# Substitutions in a minibinder against a nuclear transport factor 2 family protein

The starting design is an 80-residue helical minibinder that lays its third helix across strands, loops and a helix of its target, a nuclear transport factor 2 family protein from Actinomycetota. All structures and binding outcomes described here are computed predictions, not measurements.

Target sequence: MVLCELENALSKDLEEVTRVLNLYIDGAGNGNADCLWSAFHESARWFGSMDGLDYDIDKDGFTALMVETPGNPSSAKIVDIQIAGTAATATVKEEGFWETNSFTNFFTLAFLDGRWQITCKTFAQTGGSRA

Starting design: SSEEIAEALYAIYRDARRKVENGEGGGKSPDELRDEFLAILEEYKKDPSLSKDVKRLIFQVIQVVKAAARRKKRAEAAAQ

Computed backbone of the complex, before any changes:
């Protein structure tokens, strides 16, 4: 019974972390503010560098950016998820997120306030033109 | 061209920020400089002749600058 309950809890955690990552994919890909707001912790940050800009951008900022400049949800592939209790990491690769521009995104997630939330995205442009 | 305009706007901001950070702001405060720059970018983002890539760059700069301002404001509030 205890092992069965543990296996069920781990399966539920993977399912929920995957659902939250898909909220990111849909939010950033379609410019959907509600999806992004649901996926990310209120204090979440995006860190990275692109086009000569160094990103340290809060939830208000990255939500507004993606609403105004949506990507492509079909560009994304979840390539790794690791869960350790109430903490997780994930990797989402985006091939052709903006036309030919591609990104690799590393995520941290935490189980807080009864749900999984993304706490950080750290990203790099991994394909396409740089200005 | 649109790319030249975007590059010029970004260069102007980077130069001005560096001058203010070095105490060379010419009588403008960092907040005044930021607000003037953002107002210019908001007008350019309305221009339908700009390419999608240039508008995307403008949107990126706007949000990076606003986020930095919010971080500074939170840090100042926490120090009091």
């Amino acid at each position: 019974m205890v092992l069965c309950e543990l296996e069920n809890a781990l399966s539920k955690d993977l399912e929920e972390v995957t659902r939250v990552l898909n909220l990111y994919i849909d939010g950033a890909g379609n410019g959907n503010a509600d999806c992004l707001w649901s996926a990310f912790h209120e204090s979440a940050r995006w860190f990275g560098s692109m086009d000569g800009l160094d990103y340290d951008i809060d939830k208000d900022g990255f939500t507004a950016l993606m609403v105004e400049t949506p990507g492509n949800p079909s560009s994304a592939k979840i390539v790794d998820i690791q869960i350790a209790g109430t903490a997780a990491t994930a990797t989402v690769k985006e091939e052709g997120f903006w036309e030919t521009n591609s990104f690799t995104n590393f995520f941290t997630l935490a189980f807080l306030d009864g749900r999984w939330q993304i706490t950080c995205k750290t990203f790099a442009q991994t394909g396409g033109s740089r200005a | 061209s649109s790319e030249e305009i975007a590059e010029a706007l970004y260069a102007i901001y980077r130069d001005a920020r560096r001058k203010v950070e070095n105490g060379e702001g010419g009588g403008k405060s960092p907040d005044e400089l930021r607000d003037e720059f953002l107002a210019i970018l908001e007008e350019y983002k309305k221009d339908p002749s700009l390419s999608k890539d240039v508008k995307r760059l403008i949107f990126q700069v706007i949000q990076v600058v606003k986020a930095a301002a919010r971080r500074k404001k939170r840090a100042e509030a926490a120090a009091q």

Early in helix 3, binder Arg56 rests against target Thr69 and Trp98 and pairs with Glu99. Midway along, binder Gln60 hydrogen-bonds to target Asp51 and Tyr55, while binder Val61, Val64 and Ala67 cover target Leu53, Tyr55 and Ile57, respectively. Farther on, binder Arg71 forms a salt bridge with target Asp56, as binder Arg70 and Arg74 do with target Asp58. Helix 1 contributes Tyr10, which leans on target Leu53. Substitutions always refer to the binder.

## 1. Val64Leu and Ala67Ser

Together, Val64Leu and Ala67Ser are predicted to be beneficial. Where valine meets only target Tyr55, the longer leucine also reaches Leu53 and Ile57. Serine keeps alanine's contact with target Ile57 and adds hydrogen bonds to the backbone and side chain of Asp58. Either the fuller hydrophobic packing or the new hydroxyl could account for the gain. This mutant becomes the working design.

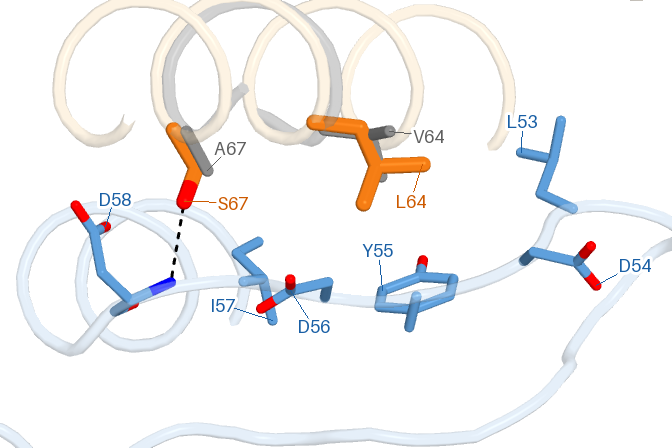
Val64Leu and Ala67Ser near target Leu53, Tyr55, Ile57 and Asp58, with old side chains in gray, new ones in orange and target residues in blue. These views use one predicted model apiece and draw its polar contacts as dashes; the description keeps to bonds found in a majority of the models.

## 2. Glu3Asp, Tyr10Arg, Leu57Val and Arg71Pro

The combination of Glu3Asp, Tyr10Arg, Leu57Val and Arg71Pro is predicted to be strongly deleterious, and no reliable complex emerges. In the working design, binder Tyr10 and Leu57 touch target Leu53, and binder Arg71 holds target Asp56. Proline cannot form that salt bridge and tends to break helices, making it a plausible cause, although the four effects are not separated.

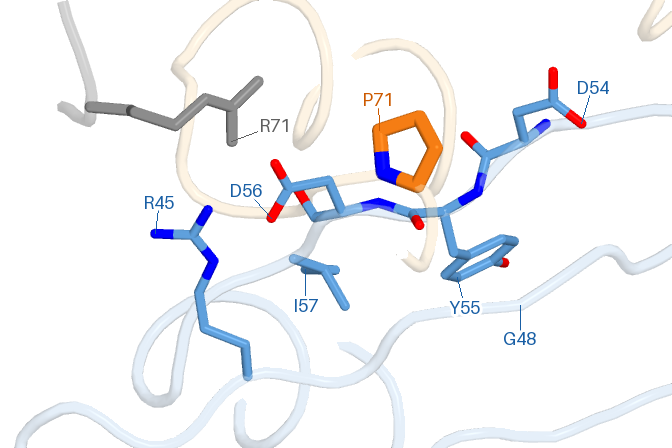
Arg71Pro with target Arg45, Tyr55, Asp56 and Ile57.

## 3. Glu3Gln, Asp53His, Arg56Lys and Gln60Asn

A mutant carrying Glu3Gln, Asp53His, Arg56Lys and Gln60Asn is predicted to be neutral and is not retained. Binder Gln3 gains a hydrogen bond to the target Asp51 backbone, and histidine removes a negative charge near target Glu99. However, lysine keeps only target Thr69 among arginine's partners, and the shorter asparagine bonds to target Tyr55 but no longer to Asp51. Gains and losses may cancel.

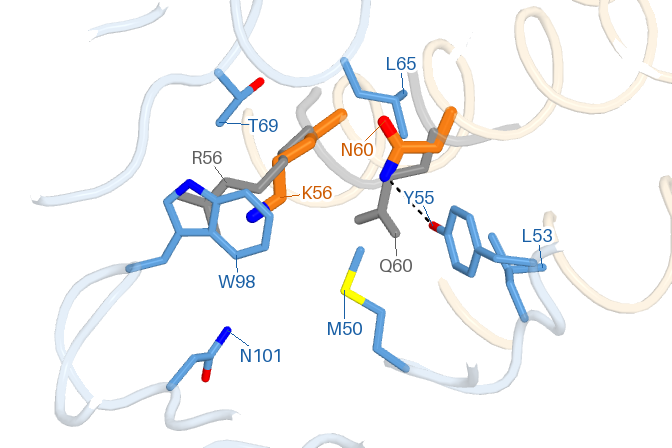
Gln60Asn and Arg56Lys with target Tyr55, Leu65, Thr69 and Trp98.

## 4. Lys45His and Arg71Asn

Pairing Lys45His with Arg71Asn is predicted to be strongly deleterious, leaving the binder's placement uncertain. Binder Lys45 only grazes target Glu68, whereas binder Arg71 engages both the backbone and the carboxylate of target Asp56. Replacing that arginine with a short, uncharged amide is therefore the likelier cause.

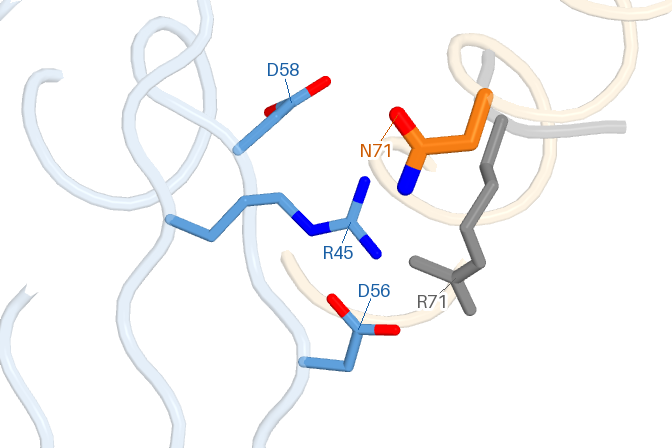
Arg71Asn with target Arg45, Asp56 and Asp58.

## 5. Gln60Lys

Gln60Lys alone is predicted to be strongly deleterious and yields no dependable binding arrangement. The glutamine hydrogen-bonds to target Asp51 and Tyr55 while lying against Leu53 and Leu65. Lysine cannot accept a hydrogen bond, and its charge may suit these partly hydrophobic surroundings poorly despite the nearby aspartate.

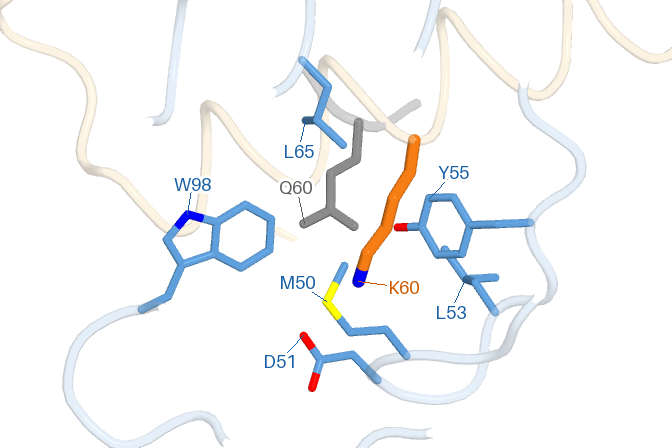
Gln60Lys with target Asp51, Leu53, Tyr55 and Leu65.

## 6. Arg56His

The effect of Arg56His is predicted to be strongly deleterious, and the binder cannot be placed with confidence. Arginine lies along target Thr69 and Trp98 and delivers its charge to Glu99. Histidine is shorter, less flexible and mostly uncharged. Since lysine is tolerated within mutant 3 without the salt bridge, length and positive charge may matter more than that particular pairing.

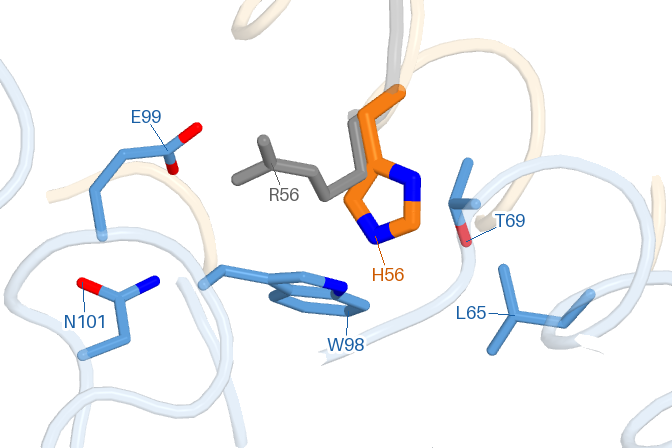
Arg56His with target Thr69, Trp98 and Glu99.

## 7. Ser67Arg and Arg71Lys

Introduced together, Ser67Arg and Arg71Lys are predicted to be strongly deleterious, with no well-defined complex. The serine fits closely against target Ile57 and Asp58, where arginine may be too large. Lysine retains the charge at binder position 71 but lacks the branched group of hydrogen-bond donors that arginine offers target Asp56. Either change could be responsible.

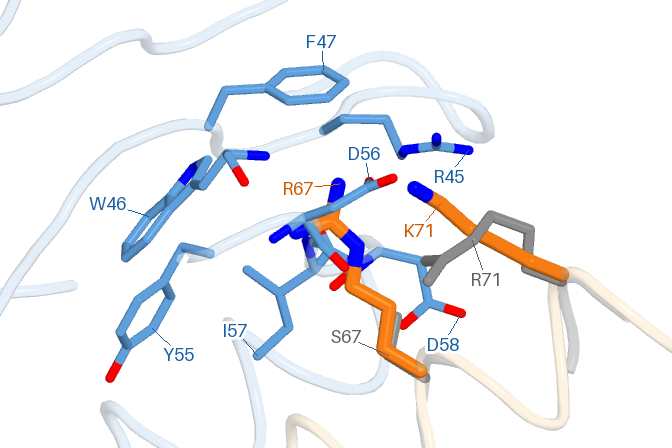
Ser67Arg and Arg71Lys with target Arg45, Asp56, Ile57 and Asp58.

## 8. Tyr10Arg

On its own, Tyr10Arg is predicted to be strongly beneficial. Tyrosine only rests on target Leu53, whereas arginine also meets Gly52 and hydrogen-bonds to the Asp51 backbone. Binder Tyr13 now touches target Leu53 and bonds to the backbone of target Asp54, suggesting that helix 1 becomes a second anchor. The substitution joins the working design, and its presence in mutant 2 shows how companions can mask a useful change.

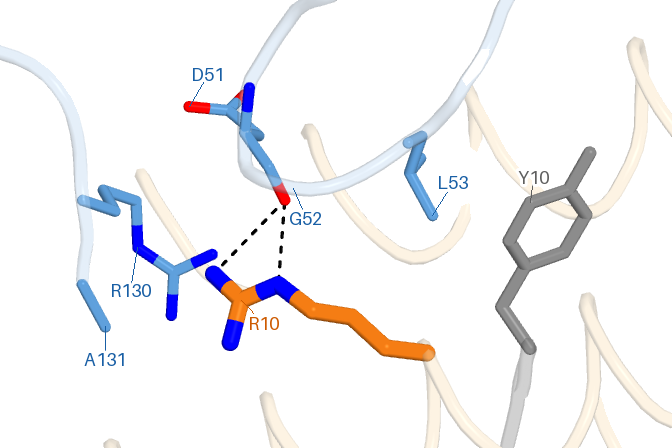
Tyr10Arg with target Asp51, Gly52 and Leu53.

## 9. Asp53Phe

Asp53Phe is predicted to be deleterious. Phenylalanine removes a like charge near target Glu99, keeps contact with Arg130 and adds one with Asp51. Elsewhere, though, binder Arg56 loses its salt bridge to target Glu99, and binder Tyr13 its bond to target Asp54. These losses appear to outweigh any local benefit.

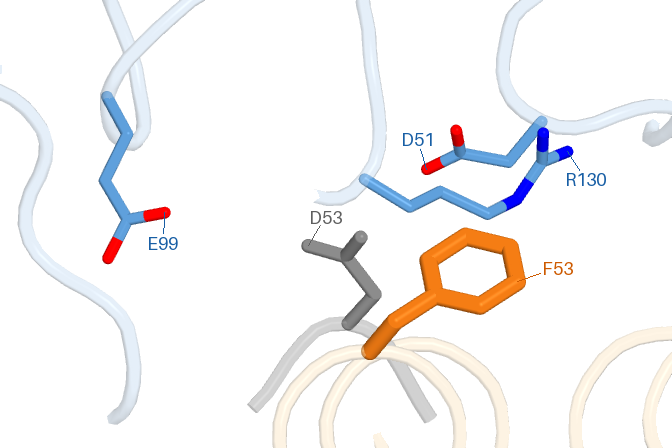
Asp53Phe with target Asp51, Glu99 and Arg130.

## 10. Ser67Tyr

The single substitution Ser67Tyr is predicted to be strongly deleterious, giving no trustworthy pose. Serine sits against target Ile57 and hydrogen-bonds to Asp58, and a bulky ring probably cannot fit the same space. The earlier results with alanine and arginine are also consistent with a need for a small residue here.

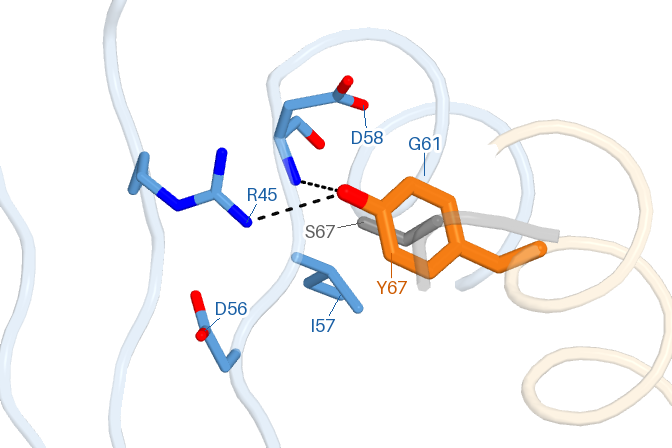
Ser67Tyr with target Ile57, Asp58 and Gly61.

## 11. Ala39Glu

Ala39Glu, in helix 2, is predicted to be strongly deleterious. Neither residue makes a lasting contact with the target, so direct interactions do not explain the result. Indirectly, binder Arg10 leaves target Leu53, binder Tyr13 loses its backbone bond, and binder Phe59 trades target Thr69 for Ala64 and Leu65. The added charge may disturb how the binder's helices sit together.

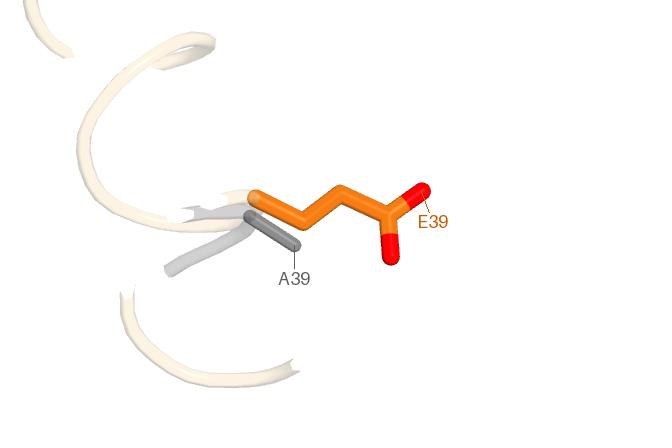
Ala39Glu, with no target residue near enough to be drawn.

## 12. Arg17Lys and Asp53Phe

Combining Arg17Lys with Asp53Phe is predicted to be deleterious. Lysine gives up arginine's faint contact with target Asp54, and phenylalanine again lies against target Asp51 and Arg130. As in mutant 9, the binder loses the Tyr13 hydrogen bond and the Arg56 salt bridge, so phenylalanine may suffice to explain the result.

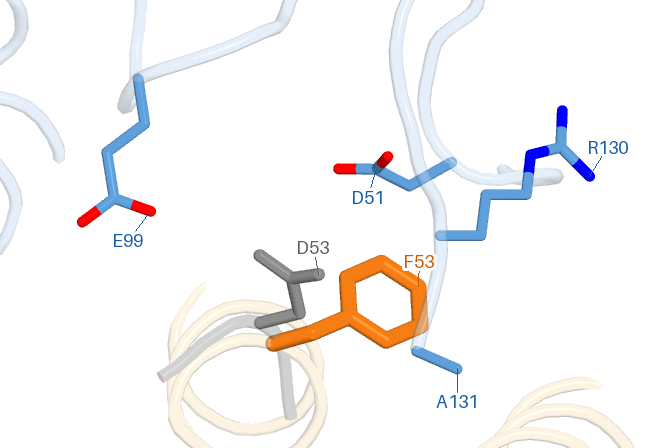
Asp53Phe with target Asp51, Glu99, Arg130 and Ala131.

## 13. Gln60Leu

The Gln60Leu substitution is predicted to be strongly deleterious. Leucine finds hydrophobic partners in target Met50, Tyr55, Leu65 and Trp98 but forfeits the hydrogen bonds to Asp51 and Tyr55. Binder Leu57 and Val61 also come away from target Leu53. With lysine disfavored and asparagine tolerated in combination, this site appears to prefer a neutral amide.

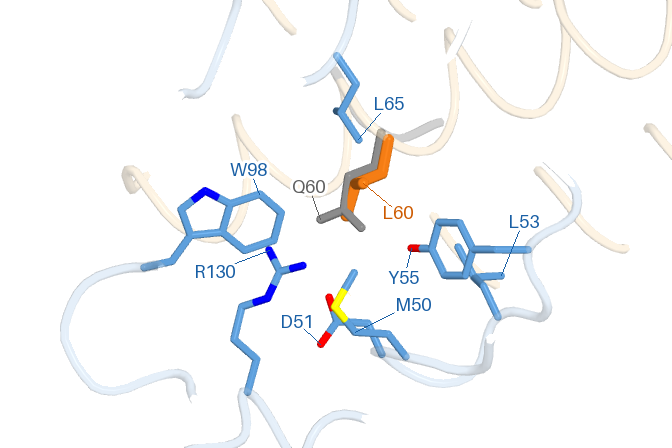
Gln60Leu with target Met50, Asp51, Tyr55, Leu65 and Trp98.

## 14. Asp53Phe and Leu57Met

Asp53Phe accompanied by Leu57Met is predicted to be deleterious. Methionine keeps leucine's contact with target Leu53 and extends to Asp51, while phenylalanine meets target Asp51, Arg130 and Ala131. Binder Tyr13 again loses its backbone bond. Phenylalanine, shared with mutants 9 and 12, is the more probable liability.

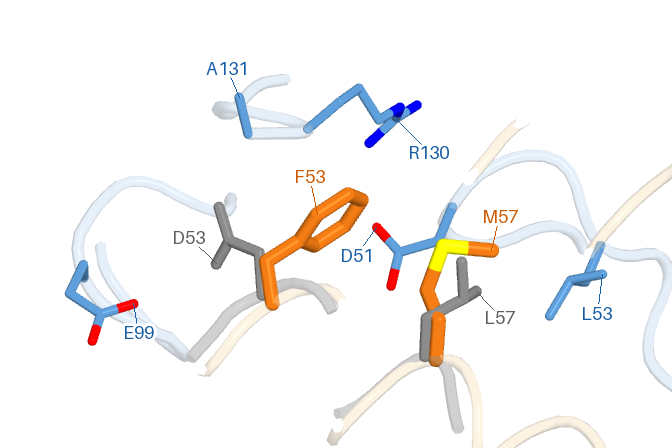
Asp53Phe and Leu57Met with target Asp51, Leu53, Glu99 and Arg130.

## 15. Glu3Phe, Arg10Asn, Arg56Phe and Leu64Ile

As a group, Glu3Phe, Arg10Asn, Arg56Phe and Leu64Ile are predicted to be strongly deleterious, and the binder shifts on the target. Binder Phe3 reaches target Asp51 and Gly52, and isoleucine retains leucine's partners. However, binder Asn10 and Tyr13 disengage, and binder Phe56 touches target Thr69 and Trp98 but cannot pair with Glu99. Added aromatic packing seems not to replace the lost polar contacts, although no one substitution can be singled out.

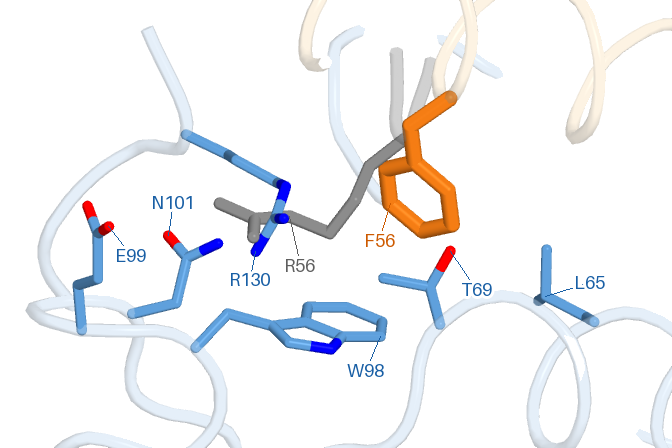
Arg56Phe with target Leu65, Thr69, Trp98, Glu99 and Arg130.

## 16. Leu57Met, Phe59Val, Ile62Lys and Ala79Leu

Jointly, Leu57Met, Phe59Val, Ile62Lys and Ala79Leu are predicted to be beneficial. Lysine forms a salt bridge with target Glu68, where isoleucine has no stable partner. Methionine contacts target Asp51 in place of Leu53, valine preserves phenylalanine's contacts with target Glu68 and Thr69, and binder position 79 stays outside the interface. The new charge pair is a plausible explanation but is not tested alone. All four substitutions enter the working design.

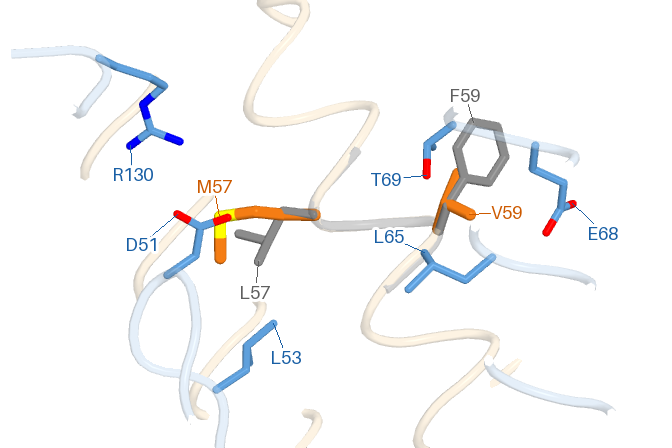
Phe59Val and Leu57Met with target Asp51, Leu53, Glu68 and Thr69.

## 17. Ile12Leu

Ile12Leu is predicted to be neutral. Neither of these similar hydrophobic side chains consistently touches the target. Binder Arg14 gains a hydrogen bond to the target Gly52 backbone without evident advantage, and the working design is unchanged.

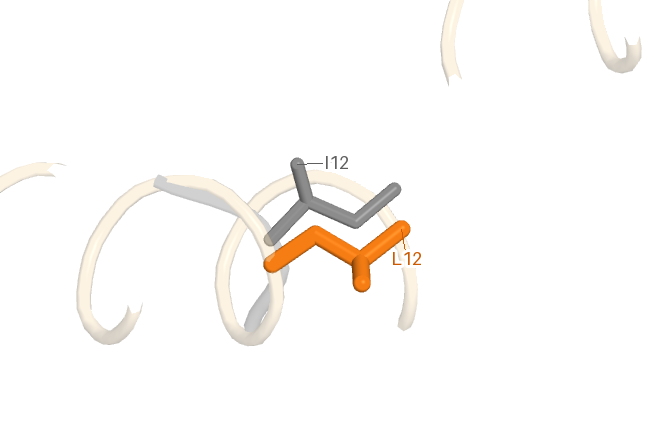
Ile12Leu, with no target residue close enough to appear.

## 18. Met57Leu and Val65Thr

The pair Met57Leu and Val65Thr is predicted to be deleterious. Restoring leucine moves this position's contact from target Asp51 back to Leu53, and binder Tyr13 loses its bond to target Asp54. Binder position 65 makes no persistent target contact, but a polar threonine might unsettle the binder's own packing. The two effects cannot be separated.

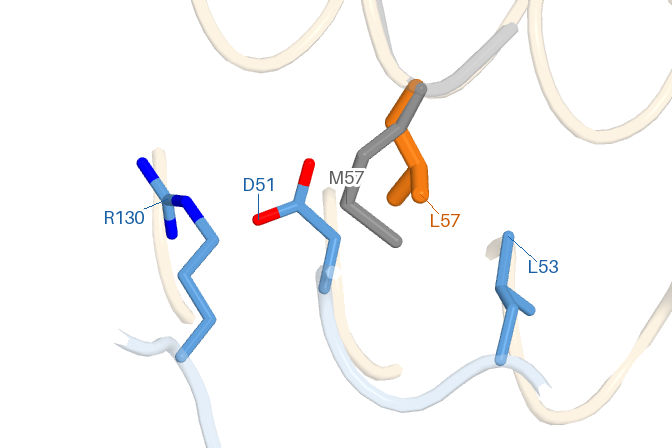
Met57Leu with target Asp51, Leu53 and Arg130.

## The final design and the target's preferences

The best design overall is mutant 16, which is predicted to be a large improvement on the start. It carries Tyr10Arg, Leu57Met, Phe59Val, Ile62Lys, Val64Leu, Ala67Ser and Ala79Leu.

Final design: SSEEIAEALRAIYRDARRKVENGEGGGKSPDELRDEFLAILEEYKKDPSLSKDVKRMIVQVKQLVKSAARRKKRAEAALQ

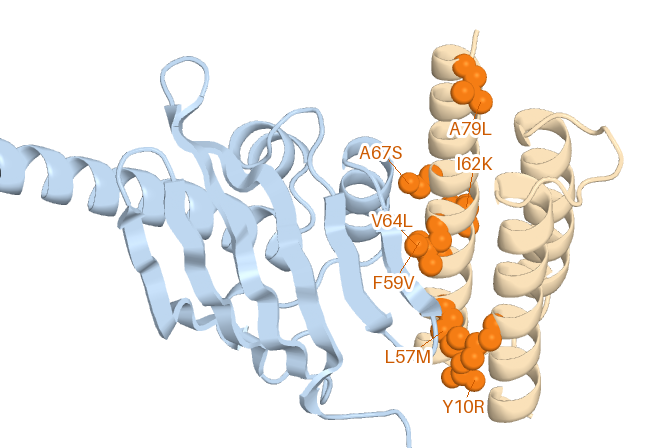
The whole final complex, with the target in pale blue, the binder in pale orange and side chains that differ from the start as orange spheres.

The predictions favor a helix that covers the hydrophobic strip of target Leu53, Tyr55 and Ile57 and meets the surrounding acidic residues with positive charges. On the binder, this means an aliphatic side chain such as leucine at position 64, a hydrogen-bonding amide at 60 and a small residue such as serine at 67. Long basic side chains suit binder positions 56 and 71, facing target Glu99 and Asp56, and possibly 62, facing target Glu68. The evidence for positions 62, 64 and 71 comes only from combined substitutions.

On helix 1, the predictions favor Arg10 and Tyr13 hydrogen-bonded to the target backbone, and loss of the Tyr13 bond recurs among deleterious mutants. In the binder, they disfavor bulk at position 67, lysine or leucine at 60, histidine at 56, phenylalanine at 53, probably the replacement of Arg71, and glutamate at 39, even though that position lies outside the interface.